The surface this binder covers is a helix and its neighbouring loops on a bacterial metal-binding protein, with greasy patches set among charged side chains. The binder is an antibody Fv. All structures and binding effects here are inferred by computation, and none has been observed.

Target: MTSIHGHEVLTMMLSNGQSWTIDRLVAAIDEKFGREARFHTCSQEGMTARELVDFLAARGKFIPVEEGFVTHKSKICNH

Starting design: VH: QVQLKESGPGLVAPSQSLSITCTVSGFSLTDLAVHWVRQPPGKGLEWLGIIFPLGLKFYDSALMSRLSISKDNSKSQVFLKMNSLQSTDTAMYYCASPPGFGSTNMEYWGQGTLVTVSA VL: DVLMTQTPLSLPVSLGDQASISCRSSQILVDSSGYIFFEWYLQKPGQSPKLLIYKASNRASGVPDRFSGSGSGTDFTLKISGVEAEDLGVYYCFQTYDIPFTFGGGTQLEIK

Here is the predicted structure of the unmutated complex.
Amino acid sequence: MTSIHGHEVLTMMLSNGQSWTIDRLVAAIDEKFGREARFHTCSQEGMTARELVDFLAARGKFIPVEEGFVTHKSKICNH
Amino acid sequence: QVQLKESGPGLVAPSQSLSITCTVSGFSLTDLAVHWVRQPPGKGLEWLGIIFPLGLKFYDSALMSRLSISKDNSKSQVFLKMNSLQSTDTAMYYCASPPGFGSTNMEYWGQGTLVTVSA
Amino acid sequence: DVLMTQTPLSLPVSLGDQASISCRSSQILVDSSGYIFFEWYLQKPGQSPKLLIYKASNRASGVPDRFSGSGSGTDFTLKISGVEAEDLGVYYCFQTYDIPFTFGGGTQLEIK
């Protein structure tokens, strides 16, 4: 089973220009990639959707807004 | 404002297990990461591990085979367990948290609880 | 693991002096978006540690402006202009770039 890079989740978040809550984001990740999907970044492997959301938040990838959070193209790793 | 308080056993015999509880108030654990940090007497700070709002955990490399961090969101409690204690595990144990979701900086600290490992 | 090397280990000063504390990391602590995973903490005698600076240069709430942090990459500096008696204690740098997160060995600020 191929691991999915966390930048694909950030790209998904940008696709509709909407804000996110944690529950909606986890649900959307599960729907798009499957509940058994595993995620990686440059520094971490083998994460579930919920663990990935924790990790991305901790790395400053989410920007708070009035009703949730968004991300920005500059938060996606270019390398 | 986040407040944290550690509660531990005080004195523990070698080879036994340590259990410390961090009780968090003023904010929900579903939104806070919590770190564990220790300080042996007269020595520097040592980071032990972290538990994130949704349950992601990381541990110090040298201690990870003996450490477990868990939490109970409904009780606002975070738990540190350490097995196979040695005298070198004698230290002040702290829990610490950021001010809110999406941060890891340790803005709020408990007062610490001293654990002494002695025969 | 990221090694955090603080200098000096002990820093005696007179009240009112400027103090300068350095921390060098064994790897770069800045990601591609410019986020700096570096913090300074102070532990006063008999107290829990206190966050002073996050993201290398941002003062935490309630921290006086005589404390300033600078640096990016691998070399970081904390400066204290006009040292006061309540600034006594041990200063620790801390990185959150890579797991495990690691502290420096500490710098003890002492009044002469």

H: and L: mark the binder's heavy and light chains, and unprefixed residues are the target's. Numbering is sequential along each chain, with no antibody scheme applied.

Problem: L:D31, in CDR-L1, forms a salt bridge with K61. Would you keep the L:D31E variant or drop it?

Solution: Keep it; predicted binding improves, making this the best design so far. Glutamate bridges to both R59 and K61 and rests against C77. Its extra carbon probably brings more of this basic patch within reach.

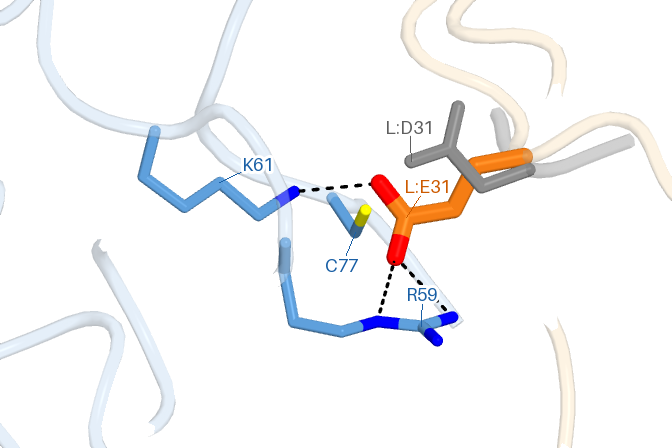
L:D31E beside R59, K61 and C77, with the old side chain gray, the new one orange and target residues blue. Each close-up shows one of several predicted models, with close polar atoms joined by dashes; the text counts only contacts that most of the models share.

Problem: H:L54, in CDR-H2, nestles among I22, R50, V53 and D54, and its backbone hydrogen-bonds to D54. Does H:L54F weaken or strengthen the grip?

Solution: It greatly weakens the predicted grip and is dropped. The variant cannot be placed on the target with confidence, so its contacts are unknown. A rigid ring may be too bulky for this niche.

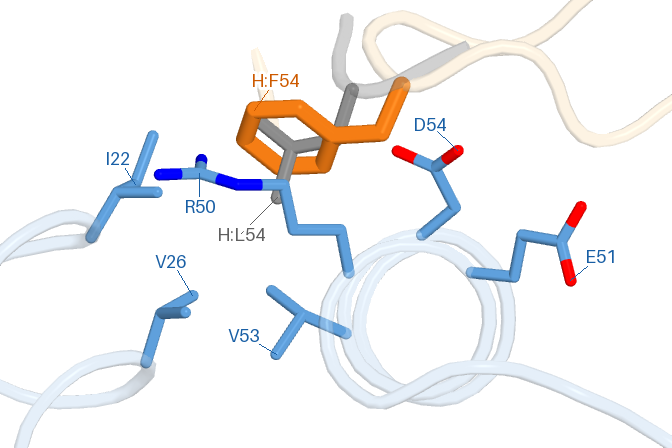
H:L54F with I22, R50, V53 and D54.

Problem: L:S33 grazes K61, S74 and K75, L:I36 has no lasting target contact, and L:I99 brushes Q44. Are L:S33D, L:I36L and L:I99T together an upgrade?

Solution: Yes, a predicted upgrade, and all three carry forward. L:D33 forms salt bridges with K61 and K75, while the other two make no lasting contact. H:F58 lets go of F55, and L:E31 of C77. An acid near lysines is a plausible source of the gain, but no swap is tested alone.

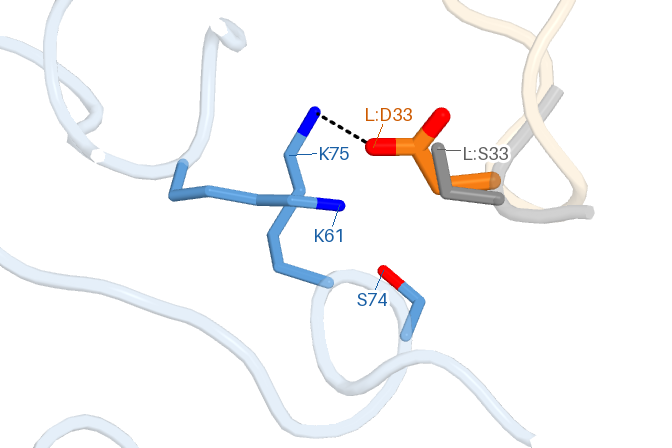
L:S33D with K61, S74 and K75.

Problem: L:Y97, in CDR-L3, hydrogen-bonds to R59 through its backbone. Any binding benefit from L:Y97W?

Solution: No predicted benefit and no harm, so tyrosine stays. Tryptophan keeps the bond and also leans on R59. The backbone probably supplies what matters here.

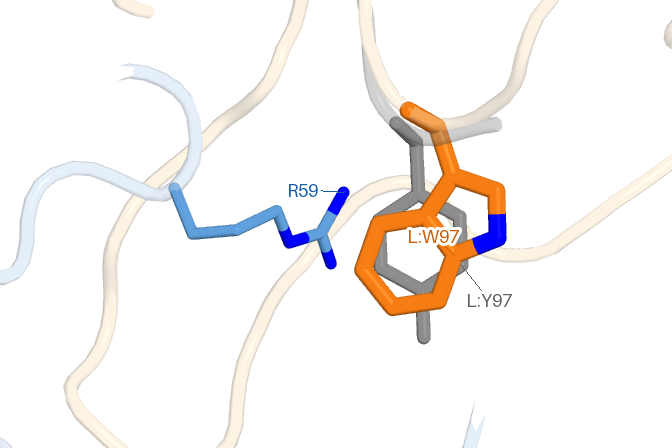
L:Y97W with R59.

Problem: H:F101, in CDR-H3, lies against I22, A57, F62 and F69. Is the H:F101R variant expected to keep, gain or lose binding?

Solution: It is expected to keep it, and is not adopted. Arginine retains only I22, while H:F58 regains F55. This greasy patch looks suited to a ring, yet apparently depends little on one.

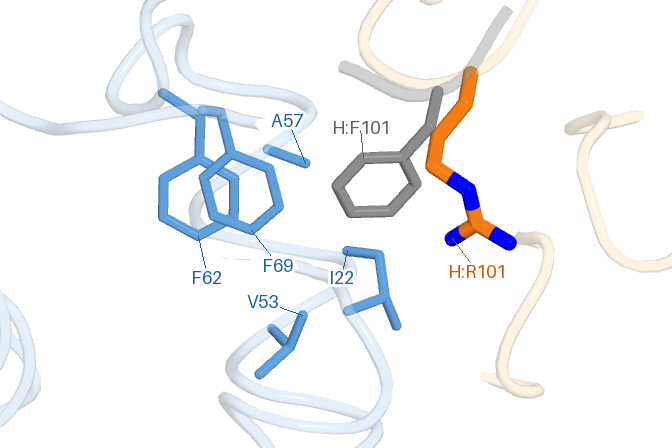
H:F101R with I22, A57, F62 and F69.

Problem: L:Y97 still holds R59 by its backbone. Would I regret ordering L:Y97F?

Solution: Not really; predicted binding is about unchanged, and tyrosine remains. The backbone bond survives, suggesting that the side chain's hydroxyl is dispensable.

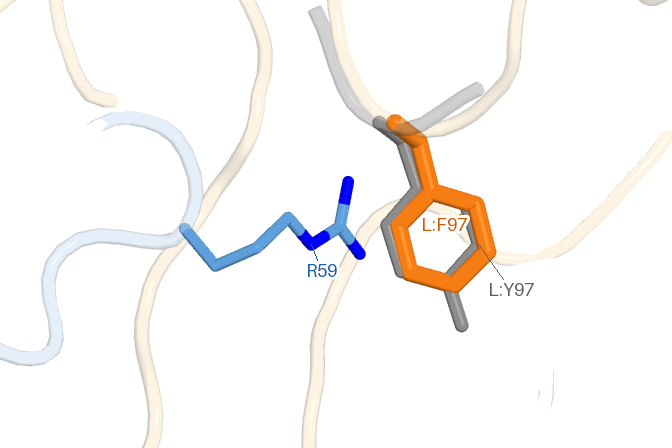
L:Y97F with R59.

Problem: H:G102, in CDR-H3, only skims A57. Should H:G102A be kept or dropped?

Solution: Either way; modelled binding hardly shifts, so glycine stays. The added methyl meets F62 and P64, a contact perhaps too small to matter.

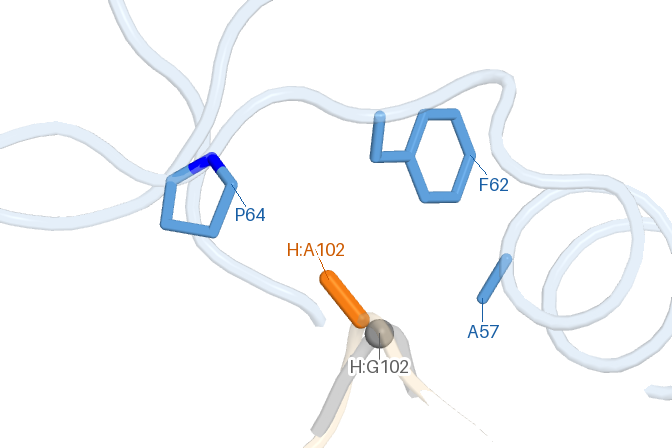
H:G102A with A57, F62 and P64.

Problem: H:D31 grazes I22, H:F101 covers I22, A57, F62 and F69, and L:E31 pairs with R59. Do H:D31E, H:F101W and L:E31R together tighten or loosen the grip?

Solution: Neither; the predicted grip is essentially the same, and none is retained. The heavy-chain replacements touch what their predecessors did. L:R31 hydrogen-bonds to the backbone of R59 and lies along K61, but brings positive charge near R59, K61 and K75. L:D33 loses its K61 bridge and its packing against K75, while H:F58 regains F55. Gains and losses may cancel, though the swaps cannot be judged separately.

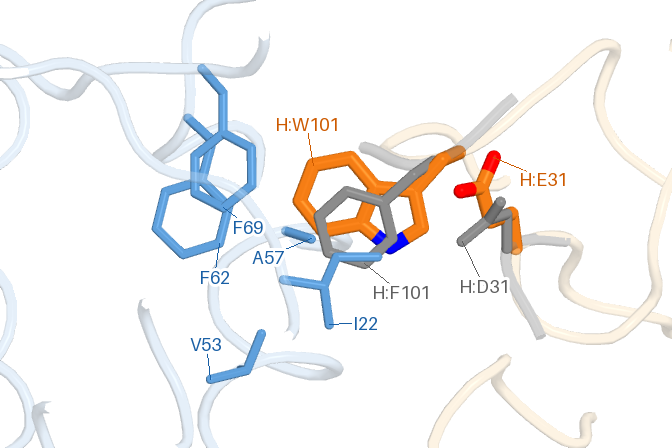
H:F101W and H:D31E with I22, A57, F62 and F69.

Problem: H:P53, in CDR-H2, makes only glancing contact with D54. Is H:P53V an upgrade over the best design so far?

Solution: No, it is a predicted sideways move, and proline stays. Valine's backbone hydrogen-bonds to D54, using an amide hydrogen that proline lacks. Neighbouring backbone groups already engage D54, so another may add little.

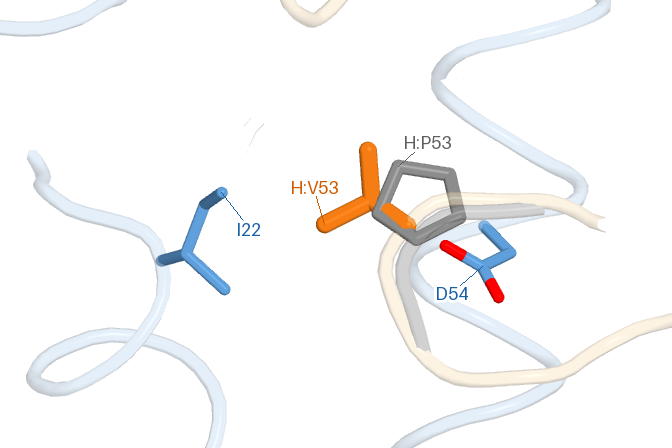
H:P53V with I22 and D54.

Problem: H:L54 fills the niche by I22 and V53, H:L56 lies on E51, D54 and F55, and both backbones bond to D54. L:Y35 rests on G60. Any benefit from combining H:L54G, H:L56F and L:Y35F?

Solution: None. The set is a large predicted liability and is discarded. H:G54 keeps its backbone bond but leaves the niche empty. H:F56 shifts to Q44, M47 and E51, and both it and H:G55 lose their bonds to D54. L:F35 still touches G60. New contacts, including H:T30 to R50 and H:P53 to D54, do not compensate. Disruption of CDR-H2 is the likely cause, though no swap is isolated.

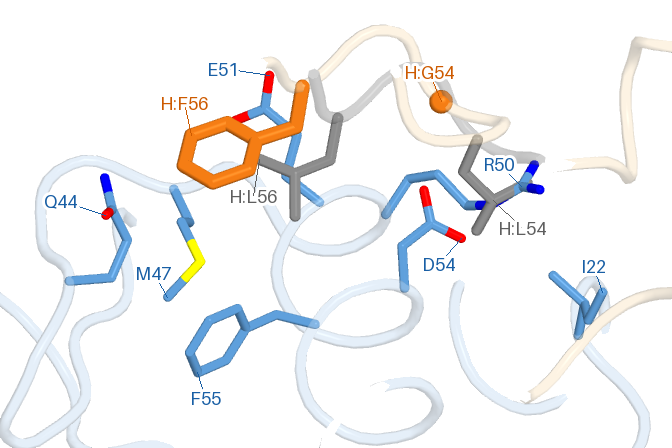
H:L54G and H:L56F with I22, Q44, M47, R50, E51, D54 and F55.

Problem: L:S32, in CDR-L1, just brushes C77. Is the L:S32Y variant likely to gain, lose or keep binding?

Solution: It is predicted to keep it, and serine stays. Tyrosine hydrogen-bonds to K61 and the backbone of K75 and C77, and lies along K75, I76 and C77. The contacts do not explain why this brings no gain.

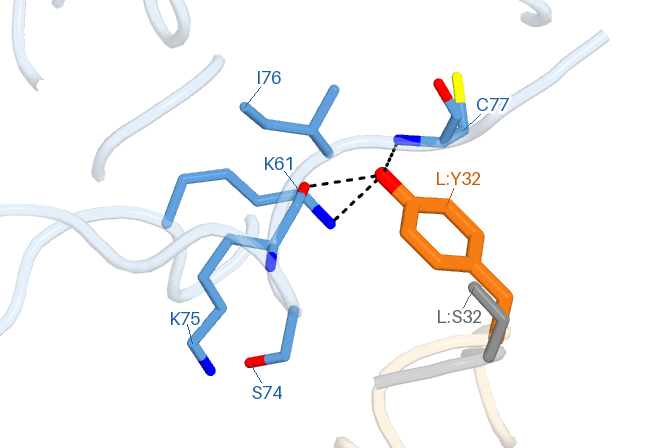
L:S32Y with K61, K75, I76 and C77.

Problem: L:F37, in CDR-L1, presses against R59. Is L:F37D something I'd regret ordering?

Solution: Probably; predicted binding gets worse, so phenylalanine remains. Aspartate makes a salt bridge with R59, but H:F101 loses F62 and F69, and H:T104 loses A58. A ring can shelter arginine's flat face and may support nearby CDR-H3, jobs a small acid would do poorly.

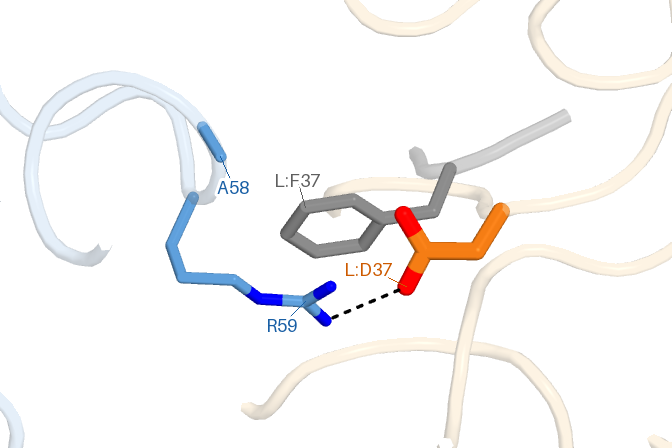
L:F37D with A58 and R59.

Problem: H:F58, in CDR-H2, sits against Q44. Would you keep or drop H:F58L?

Solution: Keep it; computed binding improves, and this becomes the best design so far. Leucine still touches Q44, and H:L56 now reaches M47, although H:F101 gives up F62 and F69. The smaller side chain may let its neighbour settle more closely.

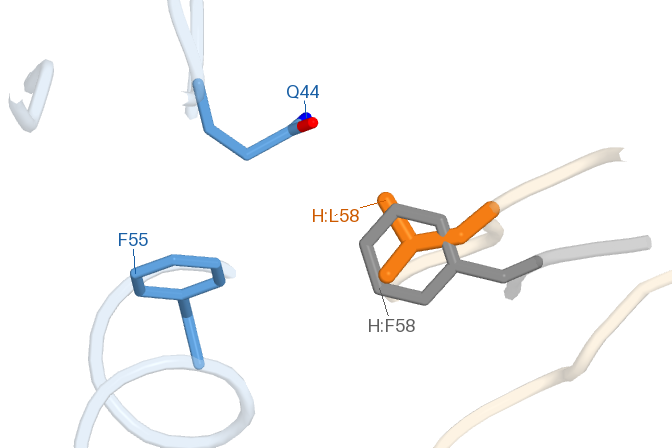
H:F58L with Q44 and F55.

Problem: H:M106, in CDR-H3, has no consistent contact with the target. Does H:M106L strengthen or weaken the hold?

Solution: It weakens the predicted hold, so methionine stays. Leucine does not engage the target either, but L:E31 loses its bridge to K61. The effect is presumably indirect, perhaps through packing between the antibody's chains.

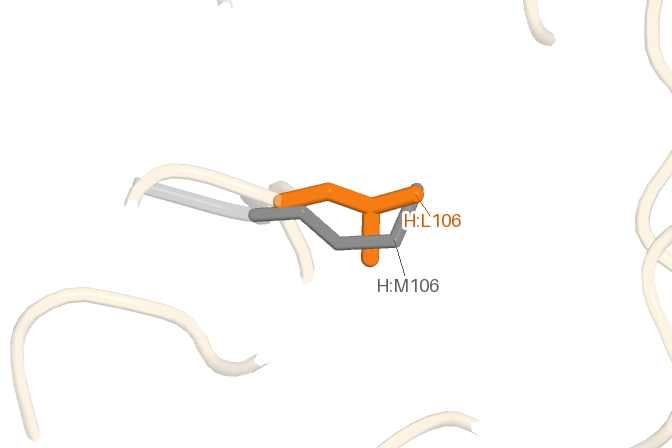
H:M106L, with no target residue near enough to draw.

Problem: H:F52, in CDR-H2, lies against D54 and A58 on the helix. Is H:F52W an upgrade?

Solution: No, it is a steep predicted downgrade and is left out. Tryptophan touches the same residues, so the contacts do not account for the loss. Its larger ring may crowd the loop against the helix.

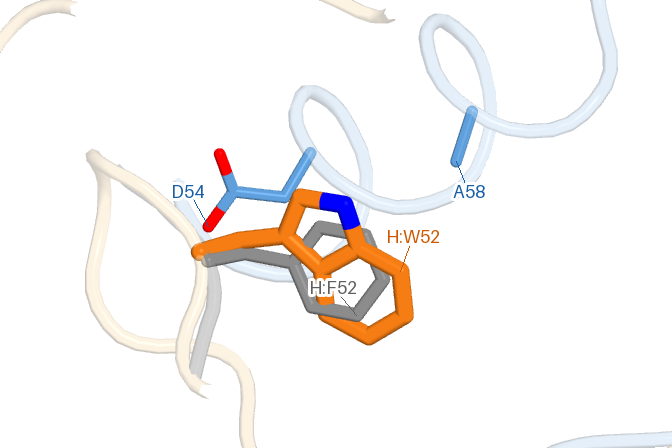
H:F52W with D54 and A58.

The best design overall carries L:D31E, L:S33D, L:I36L, L:I99T and H:F58L. Its modelled interface is confident, and it is predicted to bind far better than the start.

Final design: VH: QVQLKESGPGLVAPSQSLSITCTVSGFSLTDLAVHWVRQPPGKGLEWLGIIFPLGLKLYDSALMSRLSISKDNSKSQVFLKMNSLQSTDTAMYYCASPPGFGSTNMEYWGQGTLVTVSA VL: DVLMTQTPLSLPVSLGDQASISCRSSQILVESDGYLFFEWYLQKPGQSPKLLIYKASNRASGVPDRFSGSGSGTDFTLKISGVEAEDLGVYYCFQTYDTPFTFGGGTQLEIK

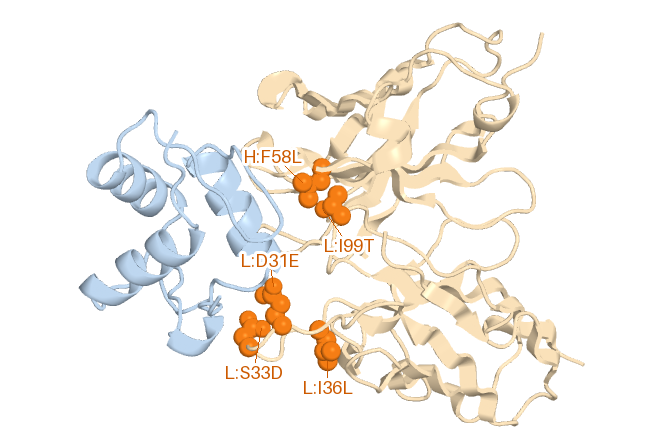
The final complex, with the target pale blue, the binder pale orange and side chains that differ from the start as orange spheres.

On this target, the predictions favor a closely fitted CDR-H2: phenylalanine at H:52 against D54 and A58, leucine at H:54 among I22, R50 and V53, and leucines at H:56 and H:58 toward F55, M47 and Q44. The backbone from H:54 to H:56 should stay bonded to D54.

For the basic patch of R59, K61 and K75, they favor glutamate at L:31 and, less certainly, aspartate at L:33. R59 is best met by a ring at L:37 and by the backbone of L:96 and L:97. H:101 and L:97 tolerate the alternatives tried, and added contacts from H:53, H:102 or L:32 bring no predicted gain.

The changes to avoid are larger side chains at H:52 or H:54, emptying the H:54 niche while enlarging H:56, trading the L:37 ring for an acid, and replacing H:M106 with leucine, even though it has no steady contact with the target.